Side-chain replacements in a minibinder against small nuclear ribonucleoprotein E

The target was eukaryotic small nuclear ribonucleoprotein E, with the sequence: MSSHKATGKKSMLPPINLIFKYLQQQSPVTIWLYEQTQSRIQGKIRGFDEFMNIVIDDAVEISTKDGSKEELGRILLKGDNITLISSLDV

The starting minibinder had the sequence: PPPPPIPIPKSGYVIVLDPEGELYRRDPEALERFIERHKRMLRENGVSVDEPEVFFDEGGFVFLVFQVQ

Computed backbone of the complex, before any changes:
Amino acid sequence: MSSHKATGKKSMLPPINLIFKYLQQQSPVTIWLYEQTQSRIQGKIRGFDEFMNIVIDDAVEISTKDGSKEELGRILLKGDNITLISSLDV
Amino acid sequence: PPPPPIPIPKSGYVIVLDPEGELYRRDPEALERFIERHKRMLRENGVSVDEPEVFFDEGGFVFLVFQVQ
């Protein structure tokens, strides 16, 4: 009797590849920050480095409390302040 | 179930990252608590997820990649 299963992680999408895809496709993303749990940043990834410092274009800060929005333009987010990145599929 | 007030992703991925990956590499119980905390946080925000894939990069980050259900 032999095992048929290779390791199951070979087809998983590495996170750097996902982030690079969002950059290439100009996909809007939502970013959560470590010390700002009451707001989100939305925008488009313009560039990033190996420390996950990320330049966001057309950045908007959105309050989770009342939905108010503030346009920030182009900003740099430091990698150690970023908790979470998701695509905005709207 | 309560209606979502804002659009929720129907597919795609959520990427959690933390620069203290070495801590989680050395402490499986801490890693498990990190995963469970983010699963709960995502569900509280209306994002349906199951178990993530865990990645450790050579720069010291840990990443969790959740597939949206």

All structures and effects on binding described here came from computation rather than experiment.

(1) Ile15Lys, in the binder's first strand, was predicted to weaken binding greatly relative to the starting design. Ile15 had rested against Leu18 and Ile19 of a target helix while its backbone hydrogen-bonded to that of target Ile85. With lysine, no reliable bound arrangement emerged, probably because a charged group is costly to bury among aliphatic side chains.

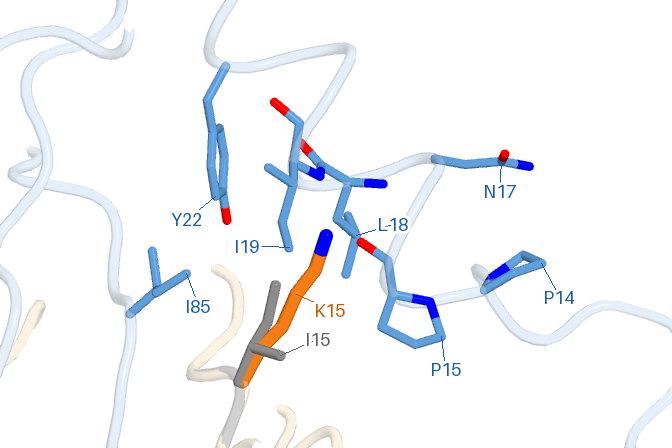
Ile15Lys laid onto the earlier design's pose, with the old side chain gray, the new one orange and target residues, including Leu18, Ile19 and Ile85, blue. These views use one predicted model apiece and draw its polar contacts as dashes; the text counts only contacts that most of the models share.

(2) Following Phe63Trp, in the third strand, the target was expected to be bound far less well than by the starting design. Phenylalanine had contacted target Pro15 and Met52, and tryptophan reached Ile16 and Ile19 as well. However, binder Leu17 lost target Ile85, and binder Pro7 moved from target Val90 to Leu88. The larger ring may have won its extra contacts by disturbing the fit nearby.

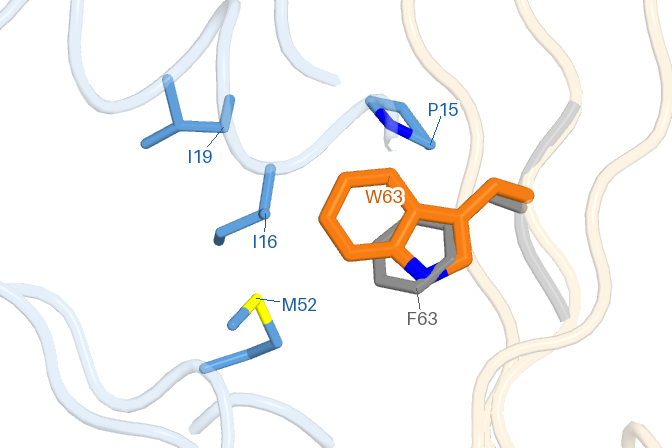
Phe63Trp with target Pro15, Ile16, Ile19 and Met52.

(3) With Phe63Met, predicted binding remained about the same, and the starting design stayed the current lead. Methionine preserved the contacts with target Pro15 and Met52, amid changes elsewhere that included binder Ile15 gaining target Pro15 and binder Leu17 losing target Ile82. The site thus appeared to accept a hydrophobic side chain of moderate size, aromatic or not.

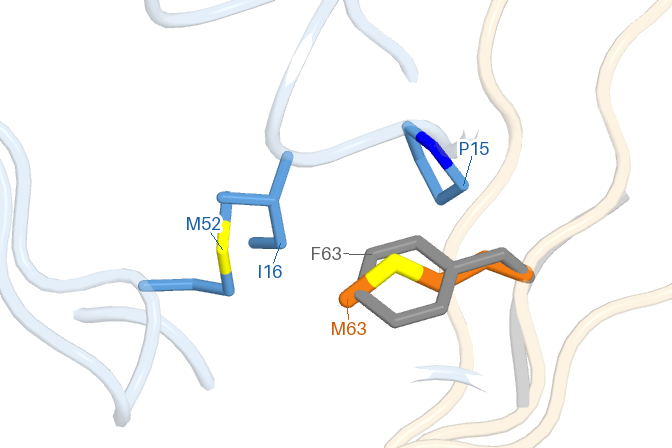
Phe63Met with target Pro15, Ile16 and Met52.

(4) In the case of Ser11Lys, in the first strand, modelled binding improved, and the variant became the current lead. Serine had only grazed target Asp89, and lysine found no stable partner. Elsewhere, binder Gln67 and Val68 gained contacts with target Met12 and Leu88, respectively, while binder Pro7 left target Val90. Longer-range attraction to Asp89 or the altered packing might explain the gain, but no salt bridge was evident.

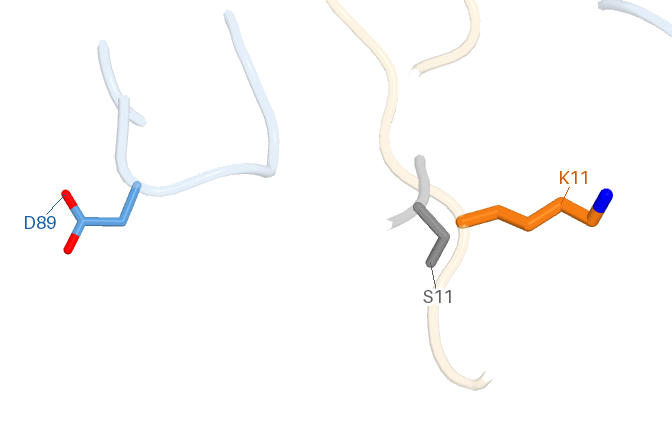
Ser11Lys with target Asp89.

(5) Binding was evaluated again for Ile15Lys, now alongside Lys11, and the replacement severely hurt predicted binding compared with the current lead. Where isoleucine had engaged target Leu18, Ile19 and Ile85, lysine again left the binder without a dependable placement. The benefit of Lys11 evidently could not offset a charge in this hydrophobic site.

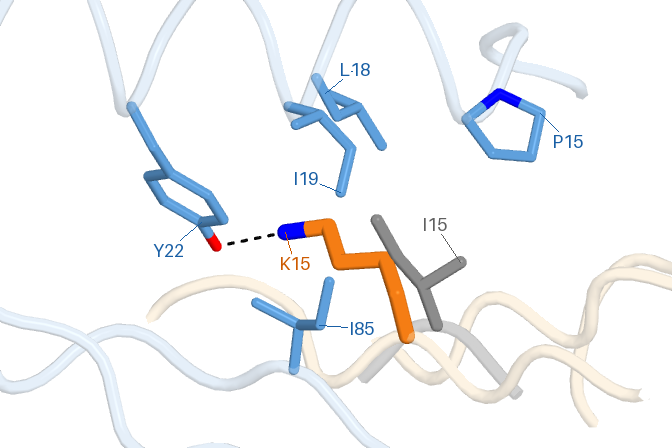
Ile15Lys with target Pro15, Leu18, Ile19, Tyr22 and Ile85.

(6) Leu17Ala, in the first strand, caused computed binding to deteriorate sharply against the current lead. Leucine had nestled among target Met52, Ile82 and Ile85, with a backbone hydrogen bond to Thr83, whereas the alanine variant could not be positioned with confidence. Since alanine can form the same backbone bond, the strand pairing probably depended on support from a substantial nonpolar side chain.

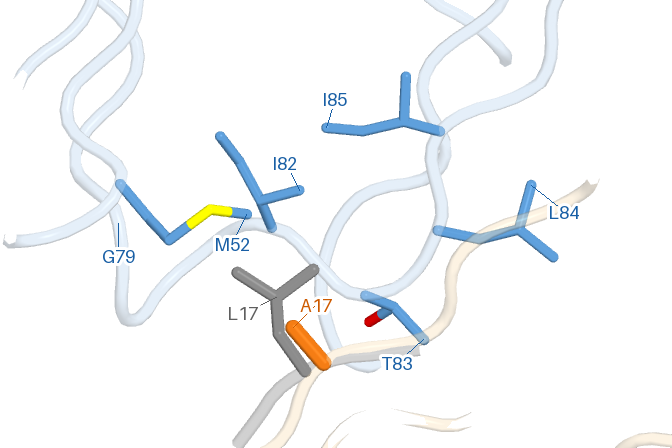
Leu17Ala with target Met52, Ile82, Thr83 and Ile85.

(7) After Gln67Pro, in the third strand, the target was predicted to be bound better than by the current lead, and the replacement was carried forward with Lys11. Glutamine had touched target Met12; proline made no lasting contact, and binder Val65 also lost Met12. These losses did not explain the improvement, although proline's restricted backbone may have favored a suitable local conformation.

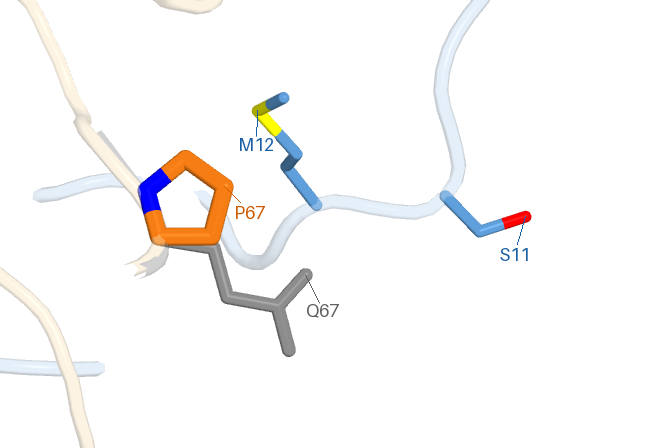
Gln67Pro with target Ser11 and Met12.

(8) For Leu17Ile, predicted binding declined relative to the current lead. In that design, leucine contacted target Met52 and the stretch from Ile82 to Ile85. Isoleucine retained Met52, Ile85 and the backbone bond to Thr83, but no longer packed against Ile82, Thr83 or Leu84. The two residues are isomers, which suggested that branching next to the backbone suited this site less well.

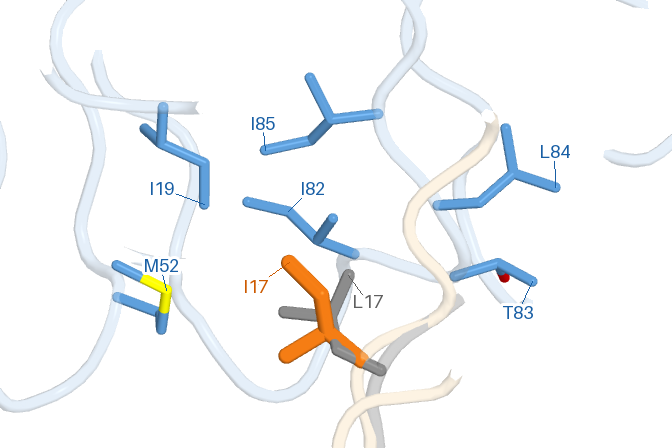
Leu17Ile with target Met52 and Ile82 through Ile85.

(9) As for Val68Arg, in the third strand, modelled binding suffered greatly in comparison with the current lead. Valine had lain against target Leu88, whereas arginine met Val90. Binder Phe61 gained target Gly79, but binder Tyr13 lost its hydrogen bond to target Ser86 and binder Leu17 lost target Leu84. Exchanging a compact nonpolar group for a long charged one seemed to unsettle the first strand too.

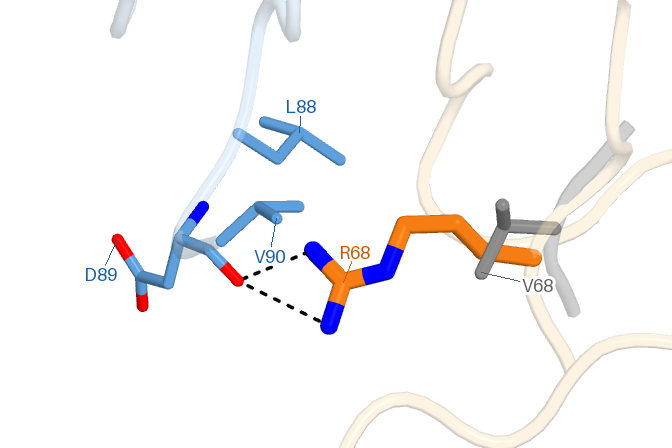
Val68Arg with target Leu88, Asp89 and Val90.

(10) Binding was computed for Glu53Gln, in the second strand, and fell far below that of the current lead. Glutamate had contacted target Met12, while glutamine only brushed target Ser11. Because the replacement removed a negative charge with little change in size, weaker attraction to the target's nearby Lys5, Lys9 and Lys10 was a plausible cause.

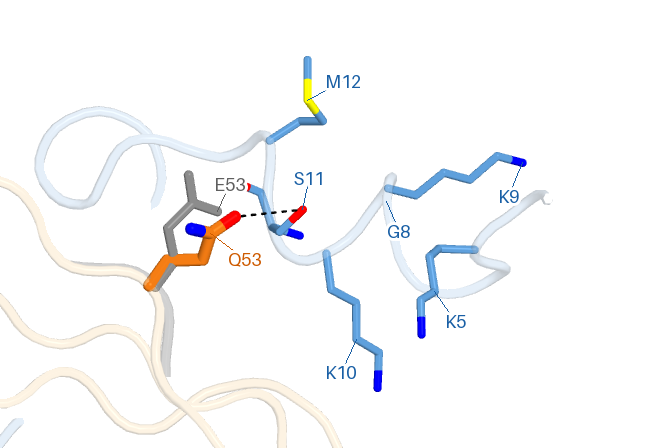
Glu53Gln with target Lys5, Lys9, Lys10, Ser11 and Met12.

(11) Phe56Arg, also in the second strand, made predicted binding much poorer than that of the current lead. Neither residue held a persistent contact with the target, and a new contact between binder Phe61 and target Gly79 offered no explanation. Phenylalanine may instead have supported the binder's own fold.

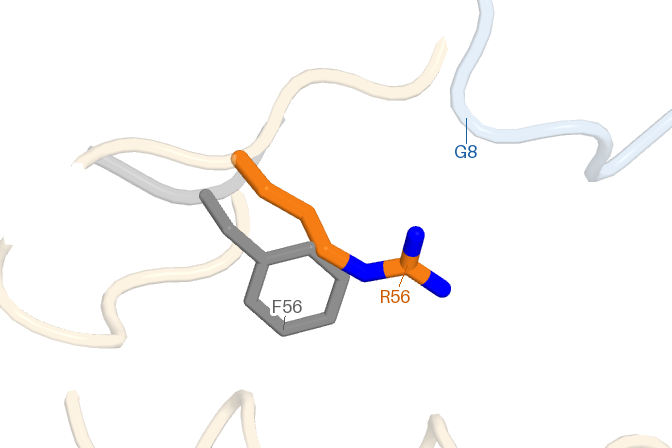
Phe56Arg with target Gly8.

(12) Following Val16Phe, in the first strand, the target was expected to be held far more weakly than by the current lead. Valine had contacted target Leu84, and phenylalanine added Thr83. The wider contact did not account for the decline; possibly the ring crowded the paired strands, where the small, strand-favoring valine had fitted easily.

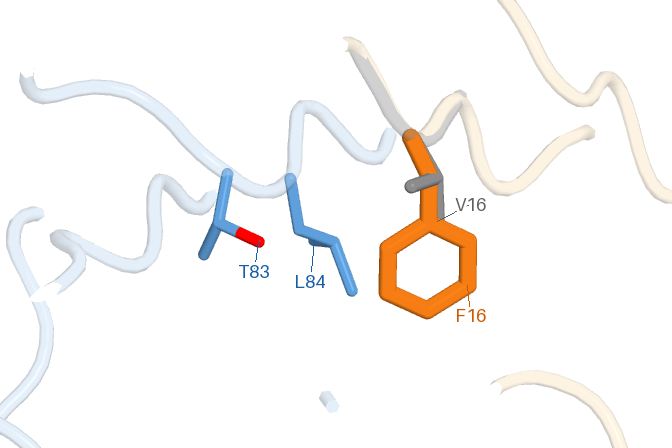
Val16Phe with target Thr83 and Leu84.

(13) With Tyr13Trp, in the same strand, computed binding worsened relative to the current lead. Tyrosine had contacted target Leu18 and formed a backbone hydrogen bond to Ser86. Tryptophan kept both, spread onto target Tyr22, Ile85, Ser86 and Ser87, and added hydrogen bonds to Ser87. The contacts left the loss unexplained, but as in trials 2 and 12, a bulkier residue touched more of the target without benefit.

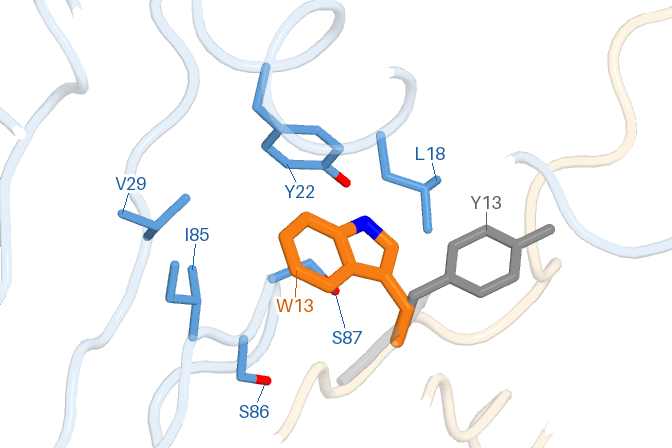
Tyr13Trp with target Leu18, Tyr22, Ile85, Ser86 and Ser87.

(14) In the case of Val47Gln, in a binder loop, predicted binding suffered heavily against the current lead. Both side chains lay against target Val90, so no partner was lost. The difference may have been chemical, since a polar amide gives up favorable interactions with water when it covers a nonpolar surface.

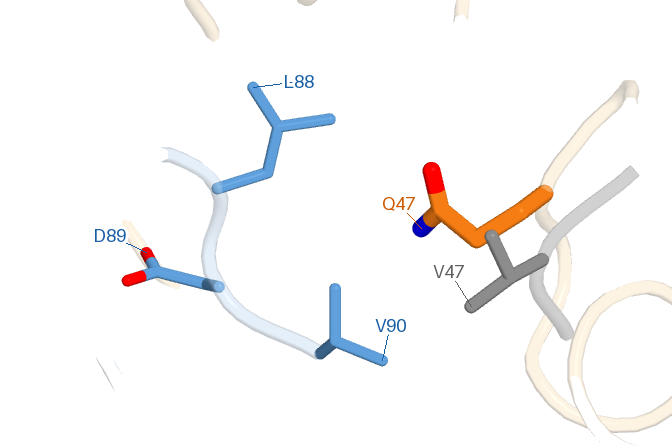
Val47Gln with target Leu88, Asp89 and Val90.

(15) Binding was modelled for Ile15Val, which proved much worse than the current lead. Valine maintained the backbone bond to target Ile85 but reached neither Leu18 nor Ile19. New hydrogen bonds from binder Tyr13 to target Ser87, and a contact from binder Phe61 to target Gly79, did not compensate. Hydrophobicity alone therefore seemed insufficient, as the side chain apparently also had to extend to the target helix.

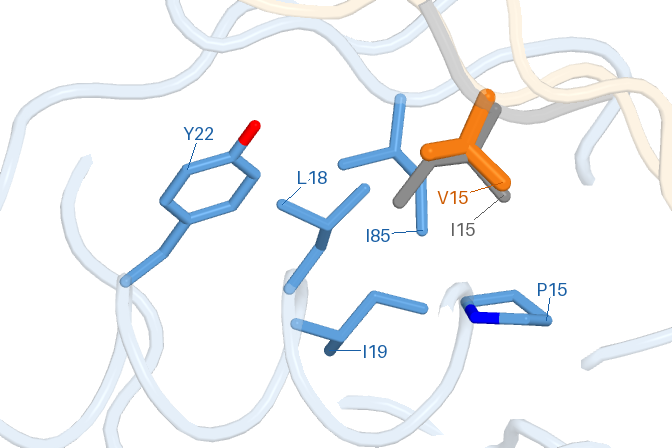
Ile15Val with target Leu18, Ile19 and Ile85.

(16) Ile15Pro led to a steep deterioration in predicted binding versus the current lead, and no trustworthy complex was obtained. Proline lacks a backbone amide hydrogen and fits poorly within paired strands. It probably compromised both of isoleucine's roles, the pairing with target Ile85 and the packing against target Leu18 and Ile19.

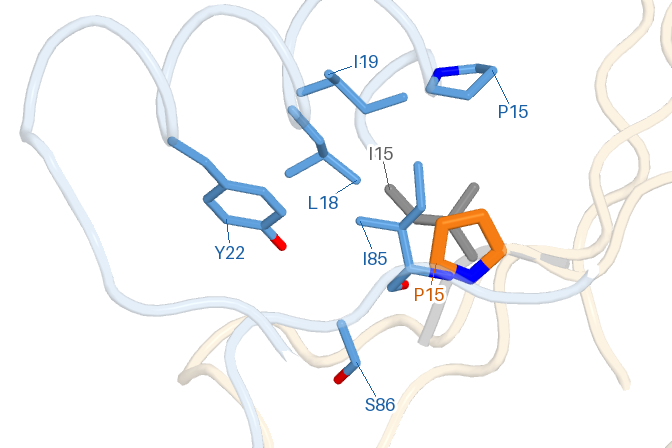
Ile15Pro laid onto the earlier design's pose, with target Leu18, Ile19, Ile85 and Ser86.

(17) After Glu53Asp, the target was predicted to be bound about as well as by the current lead, which was retained. The shorter aspartate gave up the contact with target Met12 and formed no stable substitute. Glutamine had also lost Met12 but fared far worse, so the comparison pointed to negative charge as the important property at this position.

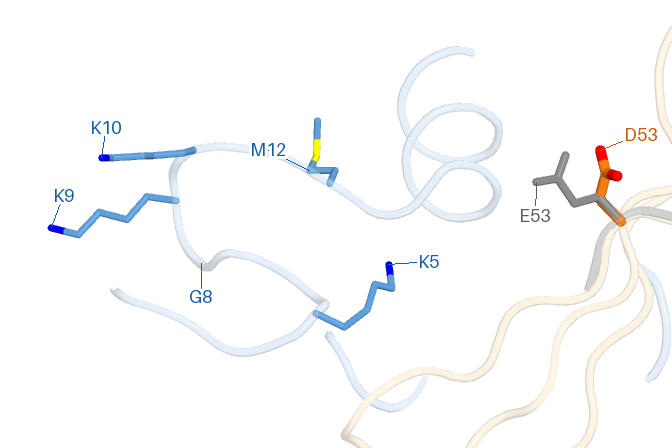
Glu53Asp with target Lys5, Lys9, Lys10 and Met12.

The best design overall combined Ser11Lys and Gln67Pro. It had a confidently modelled interface and was predicted to bind far better than the starting design. Its sequence was: PPPPPIPIPKKGYVIVLDPEGELYRRDPEALERFIERHKRMLRENGVSVDEPEVFFDEGGFVFLVFPVQ

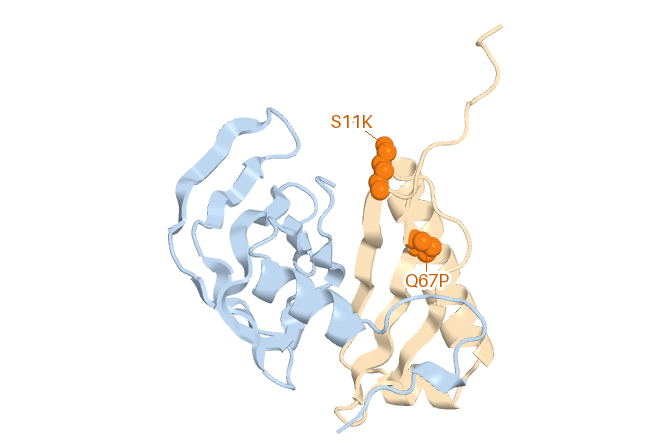
The whole final complex, with the target pale blue, the binder pale orange and the replaced side chains, Lys11 and Pro67, as orange spheres.

Taken together, the predictions favored a binder whose first strand paired with the target strand at Thr83 and Ile85, supported by closely fitted hydrophobic side chains. Binder position 15 called for the reach of isoleucine toward target Leu18 and Ile19, and position 17 for the shape of leucine against target Met52 and Ile82 through Ile85. Valine at binder position 16 and tyrosine at 13 were preferred to larger aromatic residues, while either phenylalanine or methionine at 63 served to cover target Pro15 and Met52.

Around this core, the models favored an acidic residue at binder position 53, valines at 47 and 68 against target Val90 and Leu88, and retention of binder Phe56. Both gains came from the periphery, where binder Lys11 and Pro67 helped without stable target contacts of their own. The changes to avoid, on these predictions, were charge or proline at position 15, shortening or rebranching of the central hydrophobic residues, polar groups at nonpolar contacts, neutralization of position 53, and added bulk at sites that were already filled.